# Remodelling a minibinder against a Phycisphaerales RNA methyltransferase

The target was an RNA methyltransferase from Phycisphaerales, possibly a single domain of the full protein.

Target sequence: MPTHDQIAELIRTHVKRRRGVFEKNMFGGTAFMVNGNMFCGTVKDKLVVRLGNEGAAEALREPHTSKMTFTGKAIRSMVYVDARKVRAPGLRKWIDRGLSFARTLPAK

The site was a largely hydrophobic stretch of β-strands, including Ala31, Met33, Val43, Val48, Met78 and Tyr80. Neighbouring loops supplied Phe27 and Phe70, and Lys24, Arg50 and Lys73 added positive charge.

The starting design was a 74-residue minibinder: DFEEIILQFFLLYYMMELLEEVEKDGKKYFIYYSKENDLYFLLVYDPKTKTLRVKAFDTYEEAEKAKNANFKLP

Folding the sequences together gives this model.
Amino acid sequence: MPTHDQIAELIRTHVKRRRGVFEKNMFGGTAFMVNGNMFCGTVKDKLVVRLGNEGAAEALREPHTSKMTFTGKAIRSMVYVDARKVRAPGLRKWIDRGLSFARTLPAK
Amino acid sequence: DFEEIILQFFLLYYMMELLEEVEKDGKKYFIYYSKENDLYFLLVYDPKTKTLRVKAFDTYEEAEKAKNANFKLP
């Protein structure tokens, strides 16, 4: 069962040479940023990916994805990906989808 | 779970704008807005119990009403 730290390390290794990428750590969690825009992160044994409203809606039709609903309403722009079920090559594809989306946003 | 809630909020934080921050009776209250999601978030942090509550609303008025209701709780 992948830990939060193992998922974060997989992300870090995959994106470490990508231009404009840096990470922020807070409260024991890790968020990955490109040009100031968050594109993925980790919560427990899940990868969280920012895909925008359209991309997230499309992603939810794929296996092992779920909505972020802790606020009582679904967050439309991001999805969870279950790292227990999705192997590393699949997780890398999800990370790249988030990175591609965030690069379309204005730099901050 | 406080840790899981704070981690989830941490990821949302980078796409939100702070609209209101109030401290009352030792608790901290925040209202954030996410343009991307068109949602308002009320956060209530109690440092004495180390709890964070987060709830989304469709309108600022609803979030404000929920905040004011929390002011009356002991």

Its first helix lay across the target's strands, while its third and fourth strands met the target loop carrying Phe70. All structures and binding outcomes here were computed, and none was measured experimentally. Each variant was built on, and compared with, the best design up to that point, called the working design.

## 1. M15T+N37D

Binder Met15, in the first helix, lay against target Arg50 and Met78, while binder Asn37, in a loop, hydrogen-bonded to target Arg76 and Ser77. The pair of mutations was predicted to be neutral, and the starting design stayed in place. Thr15 reached the same partners and Asp37, similar in shape to asparagine, kept the hydrogen bonds, which probably explains the tolerance.

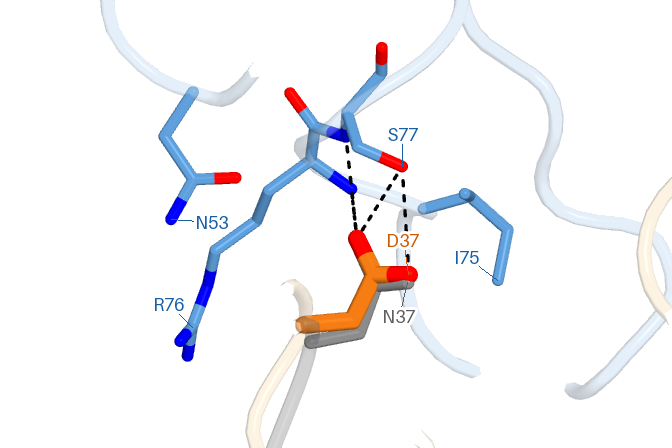
N37D is shown with the old side chain in gray, the new one in orange, and target Asn53, Ile75, Arg76 and Ser77 in blue. Each close-up shows one of several predicted models, with close polar atoms joined by dashes; the discussion ignores those that don't recur across predictions.

## 2. Y13D+M15T

Threonine again replaced the methionine beside target Arg50 and Met78, now alongside a mutation of binder Tyr13, a helix residue with no consistent target contact. This variant was a poorer predicted binder. Thr15 only grazed Arg50, and binder Tyr14 lost its backbone hydrogen bond to target Lys108. Aspartate is a poor helix former and may have unsettled this segment, although Y13D was not tested alone.

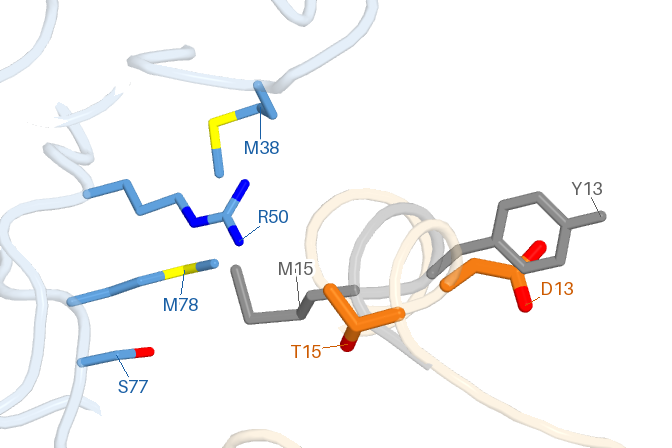
Y13D+M15T is shown with target Met38, Arg50, Ser77 and Met78.

## 3. K35P

Binder Lys35 made no lasting contact with the target, but immediately preceded Glu36 and Asn37, loop residues that did. Proline here brought a large predicted gain, and the variant became the working design.

Pro35 also stayed clear of the target. Elsewhere, binder Glu4 traded its salt bridge with target Lys44 for a hydrogen bond to Tyr80, and binder Ile5 and Leu7 reached target Thr71 and Val43, respectively. Proline restricts the backbone, so it may have set the loop in a shape that seated the helix better.

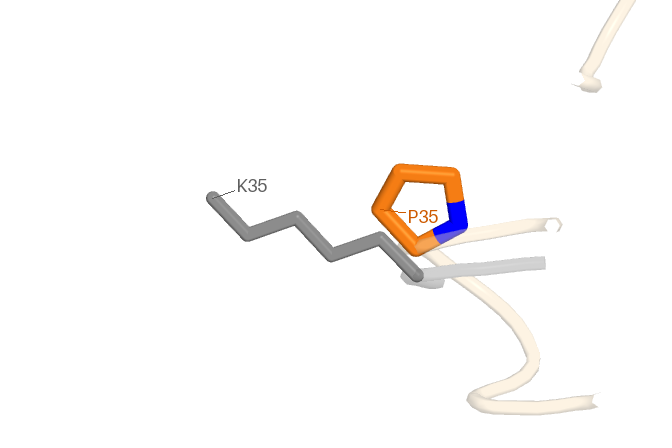
K35P is shown, with no target residue near enough to be drawn.

## 4. I5E+L39I

Ile5 in the binder's helix touched target Phe70 and Thr71, and Leu39 in its third strand rested against target Lys73. The calculation strongly disfavored the variant. Glu5 retained only Phe70, while Ile39 merely brushed target Lys73, Ala74 and Ile75. A carboxylate is a poor partner for an aromatic face, and isoleucine branches closer to the backbone than leucine, so either mutation could have loosened the hold on this loop.

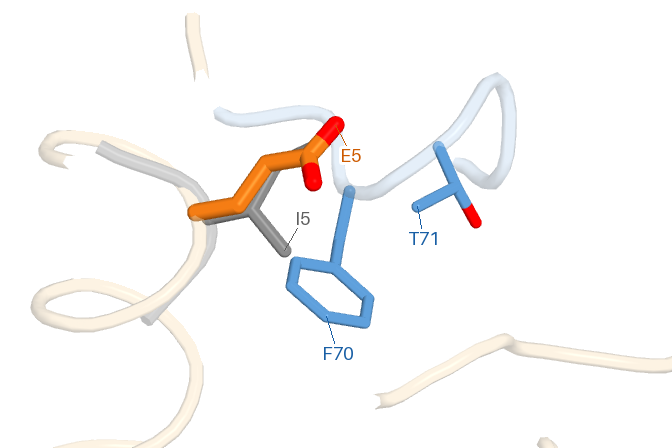
I5E is shown with target Phe70 and Thr71.

## 5. V54A

Val54, in the binder's fourth strand, was one of several side chains around target Phe70. Trimming it to alanine left predicted binding about the same, and the mutation was not carried forward. Ala54 still reached the ring, suggesting that valine's extra methyl groups added little.

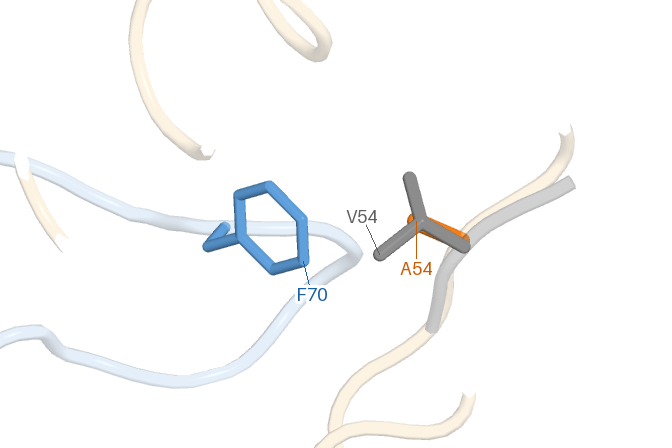
V54A is shown beside target Phe70.

## 6. Q8L+F41Y

Binder Gln8 sat among target Val43, Met68 and Phe70, hydrogen-bonding to Tyr80 and the backbone of Thr69. Binder Phe41 met Phe70 from the third strand. Replacing both caused a large predicted loss.

Leu8 touched target Val43, Phe70 and Tyr80 but could form neither hydrogen bond, and Tyr41 contacted target Thr71 in place of Phe70. Binder Ile5 also lost its hold on that loop. Leucine may have left polar groups unpartnered, though the tyrosine could share the blame.

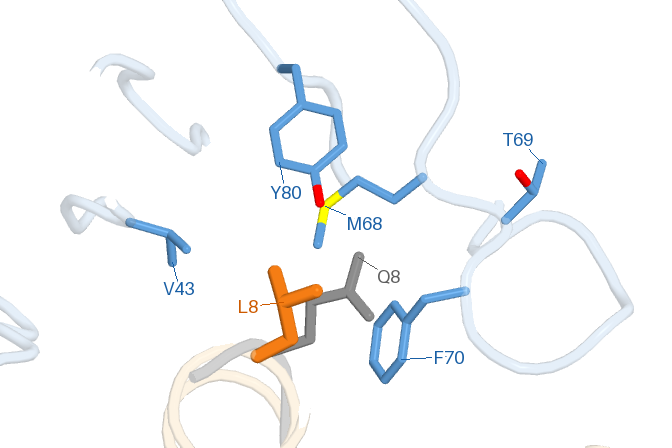
Q8L is shown among target Val43, Met68, Thr69, Phe70 and Tyr80.

## 7. L11H+A56E

Binder Leu11 pointed from the helix onto target Ala31 and Val48. Binder Ala56, in the fourth strand, lay against target Phe70 and Lys73 and made a backbone hydrogen bond to Thr71. The result was a much poorer predicted binder.

His11 added contacts with target Met38 and Gly41 and a hydrogen bond to the Thr42 backbone. Glu56 hydrogen-bonded to Thr71 but no longer touched Phe70. The new contacts may not have repaid the cost of burying a polar ring, or of fitting glutamate where alanine had been.

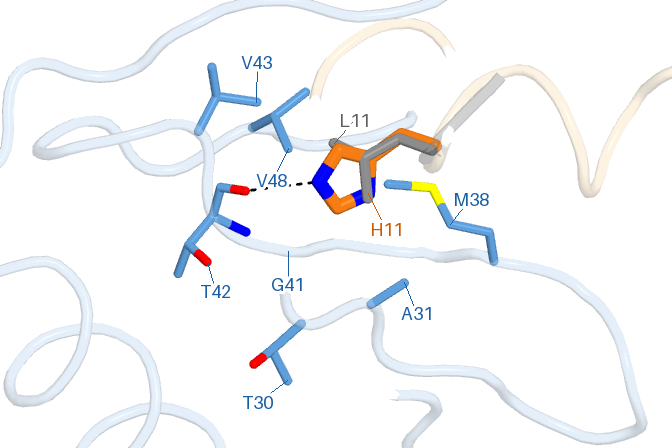
L11H is shown with target residues including Ala31, Met38, Gly41, Thr42 and Val48.

## 8. A56V

Binder Ala56, adjoining target Phe70, Thr71 and Lys73, was next mutated alone. Valine was predicted to be strongly deleterious. It still touched Phe70 and Lys73, but the backbone hydrogen bond to Thr71 disappeared, and binder Asp58 no longer lay against Lys73. The branched side chain probably hindered the close approach of binder strand and target loop.

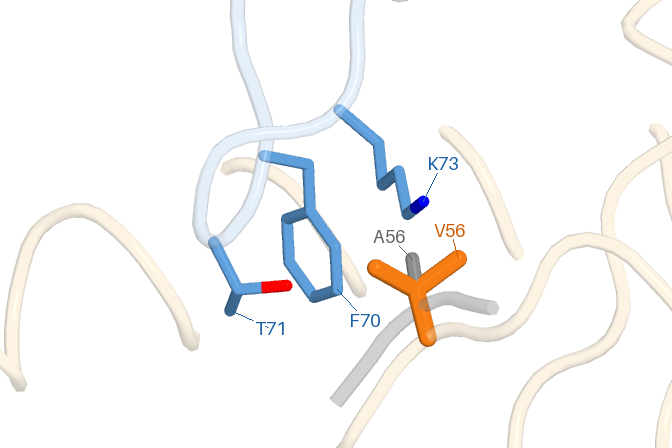
A56V is shown with target Phe70, Thr71 and Lys73.

## 9. Y14I

Tyr14 in the binder's helix covered target Lys24, Ala31 and Met33 and made a backbone hydrogen bond to Lys108. A large predicted loss followed its replacement. Ile14 kept only Met33, so a compact aliphatic side chain was apparently unable to span the patch that the ring had covered.

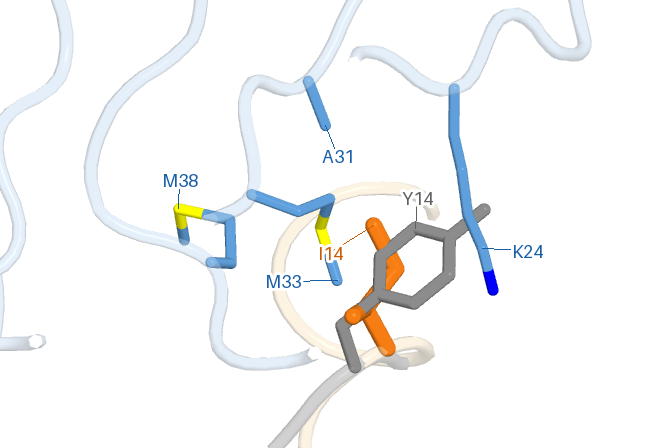
Y14I is shown with target Lys24, Ala31, Met33 and Met38.

## 10. Y14W+L43R

The same binder tyrosine, over target Lys24, Ala31 and Met33, became tryptophan, while binder Leu43, a third-strand residue without a regular target partner, became arginine. The calculation favored this variant, which became the working design with K35P retained.

Trp14 kept target Lys24, Met33 and the hydrogen bond to Lys108, and reached Met38 in place of Ala31. Arg43 made no stable target contact. A broad indole suits methionines and the aliphatic stem of lysine, making tryptophan a plausible source of the gain, but an indirect contribution from arginine cannot be excluded.

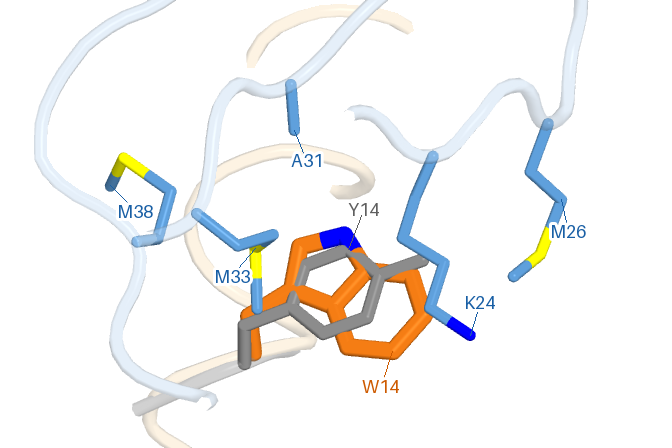
Y14W is shown with target Lys24, Met26, Ala31, Met33 and Met38.

## 11. F9Y

Binder Phe9 leaned from the helix against target Phe70. Adding a hydroxyl was predicted to be neutral, so the working design stood. Tyr9 made the same contact, consistent with the shared aromatic ring doing the work.

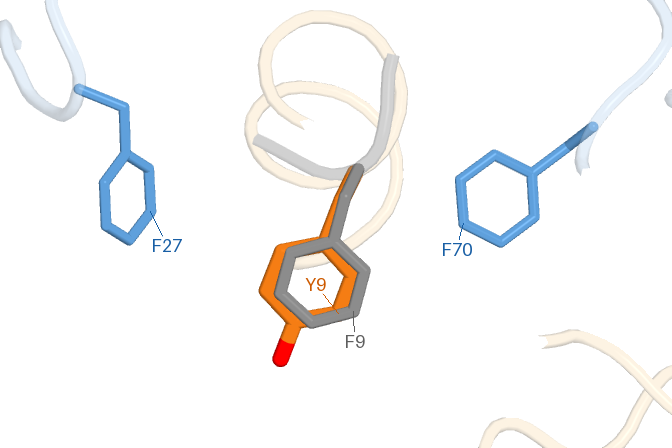
F9Y is shown with target Phe27 and Phe70.

## 12. F9Y+Y13R

The mutation next to target Phe70 was repeated, together with arginine for binder Tyr13, which lacked a persistent target contact. There was no clear predicted gain or loss, and neither mutation was kept. Tyr9 stayed on Phe70, and Arg13 just skimmed target Met26. Position 13 therefore did not seem to need an aromatic ring, and arginine suits a helix better than the aspartate tried earlier.

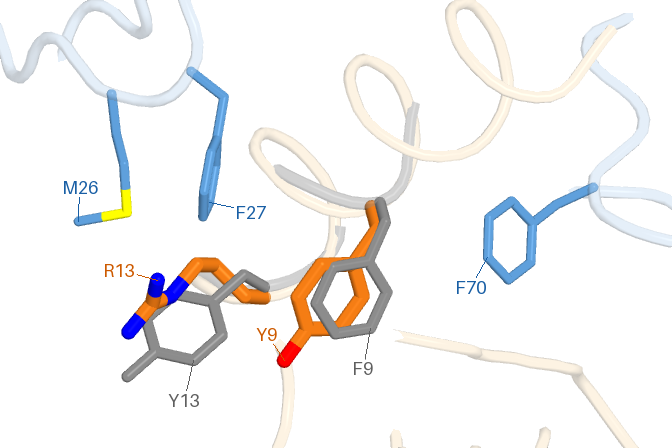
F9Y+Y13R is shown with target Met26, Phe27 and Phe70.

## 13. E4W+L7Y

Near the start of the binder's helix, Glu4 hydrogen-bonded to target Tyr80 and Leu7 touched target Val43. Two aromatic replacements made a far poorer predicted binder. Trp4 lost the hydrogen bond and only grazed target Phe27, while Tyr7 met target Phe70 instead of Val43. Farther along, binder Leu12 parted from target Met78, suggesting that the added bulk disturbed the seating of the helix.

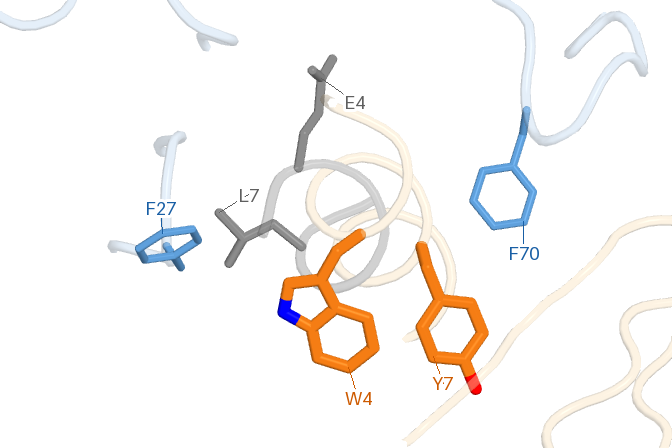
E4W+L7Y is shown with target Phe27 and Phe70, with the old binder superimposed on the new pose.

## 14. Q8D+D58N

Binder Gln8 bridged target Thr69 and Tyr80 through hydrogen bonds, and binder Asp58, in a loop, formed a salt bridge with target Lys73. Together the mutations were predicted to be deleterious. The shorter Asp8 kept its bond to Tyr80 but lost Thr69 and the contact with target Val43. Asn58 still touched Lys73, without the charge pairing. Lost reach, a partly buried carboxylate or the missing salt bridge could each have contributed.

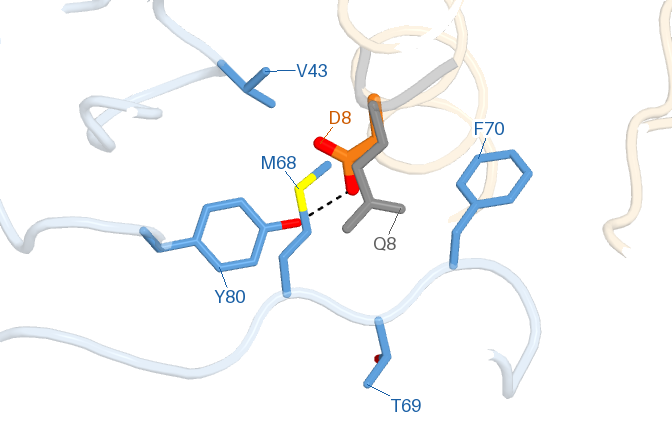
Q8D is shown among target Val43, Met68, Thr69, Phe70 and Tyr80.

## 15. L39E+F41Y

In the binder's third strand, Leu39 lay along target Lys73 and Phe41 against target Phe70. This pair of mutations was heavily disfavored by the calculation. Both new residues kept those partners, although Glu39 formed no salt bridge and binder Asp58 no longer nestled against Lys73. These small contact changes do not explain so large a loss. F41Y had also appeared in variant 6, but was never isolated.

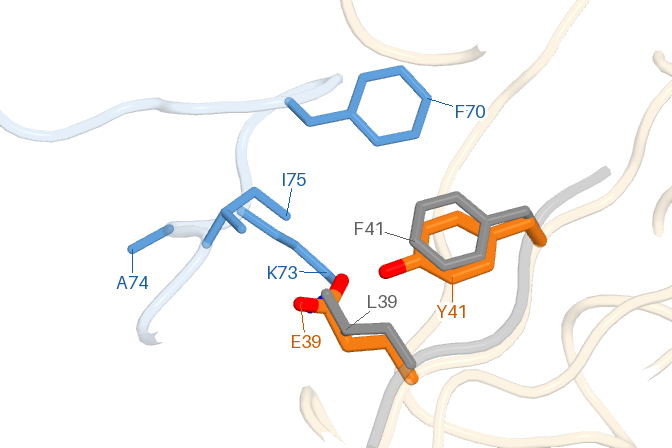
L39E+F41Y is shown with target Phe70, Lys73, Ala74 and Ile75.

## 16. W14I+M15W

Binder Trp14 covered target Lys24, Met33 and Met38, and its neighbour Met15 contacted target Arg50 and Met78. Moving the indole one position along the helix produced a large predicted loss. The binder shifted on the target, with Ile14 taking over Arg50 and Met78 and Trp15 making only glancing contact with target Arg50 and Lys108. As in variant 9, removing the ring at position 14 probably cost an anchor, and the bulk at 15 may have compounded it.

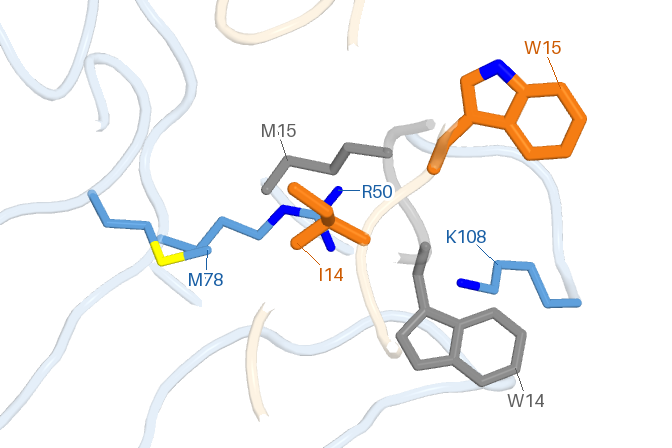
W14I+M15W is shown with target Arg50, Met78 and Lys108, with the old binder overlaid on the new pose.

## 17. F57Q

Phe57, in the binder's fourth strand, had only a marginal contact with target Lys73. Glutamine made little difference to predicted binding and was not adopted. It touched Lys73 just as lightly, suggesting that this side chain contributed little to the interface.

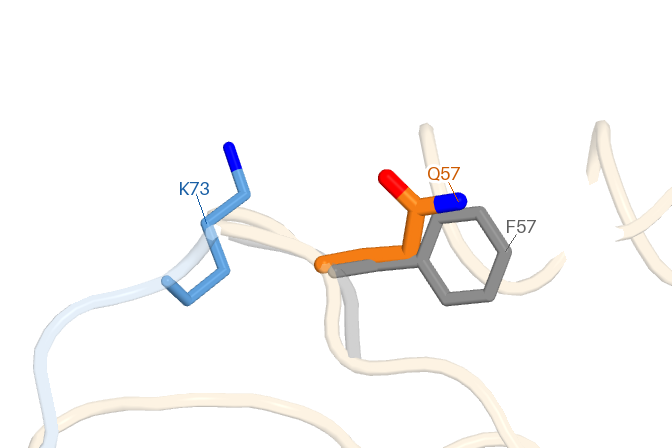
F57Q is shown beside target Lys73.

## The best design and what the target wants

The best design was variant 10, carrying Y14W+K35P+L43R, and it was a far better predicted binder than the starting design.

Final sequence: DFEEIILQFFLLYWMMELLEEVEKDGKKYFIYYSPENDLYFLRVYDPKTKTLRVKAFDTYEEAEKAKNANFKLP

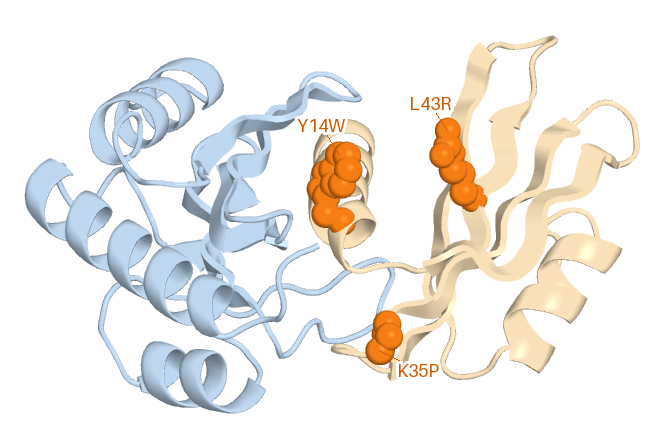
The final complex is shown with the target in pale blue, the binder in pale orange, and side chains that differ from the start as orange spheres.

The predictions favor a helix that lays a hydrophobic face, including Leu7, Leu11 and Leu12, across the target's strands. They favor a large aromatic residue at binder position 14, over target Lys24 and Met33, and glutamine at position 8 to link target Thr69 and Tyr80. Around target Phe70, the preferred arrangement has hydrophobic binder residues at 5, 9 and 41, with a small alanine at 56 permitting the backbone hydrogen bond to target Thr71. Binder Leu39 and Asp58 offer target Lys73 a nonpolar surface and a countercharge. Proline at binder position 35 is strongly favored even without a target contact.

The calculation tolerates some variation at binder positions 9, 13, 15, 37, 54 and 57. It most clearly disfavors isoleucine at 14 and valine at 56. On the less certain evidence of paired mutations, it also argues against polar replacements at 5, 11 and 39, bulky aromatics at 4, 7 and 15, tyrosine at 41, aspartate at 13, and giving up the hydrogen bonds of Gln8.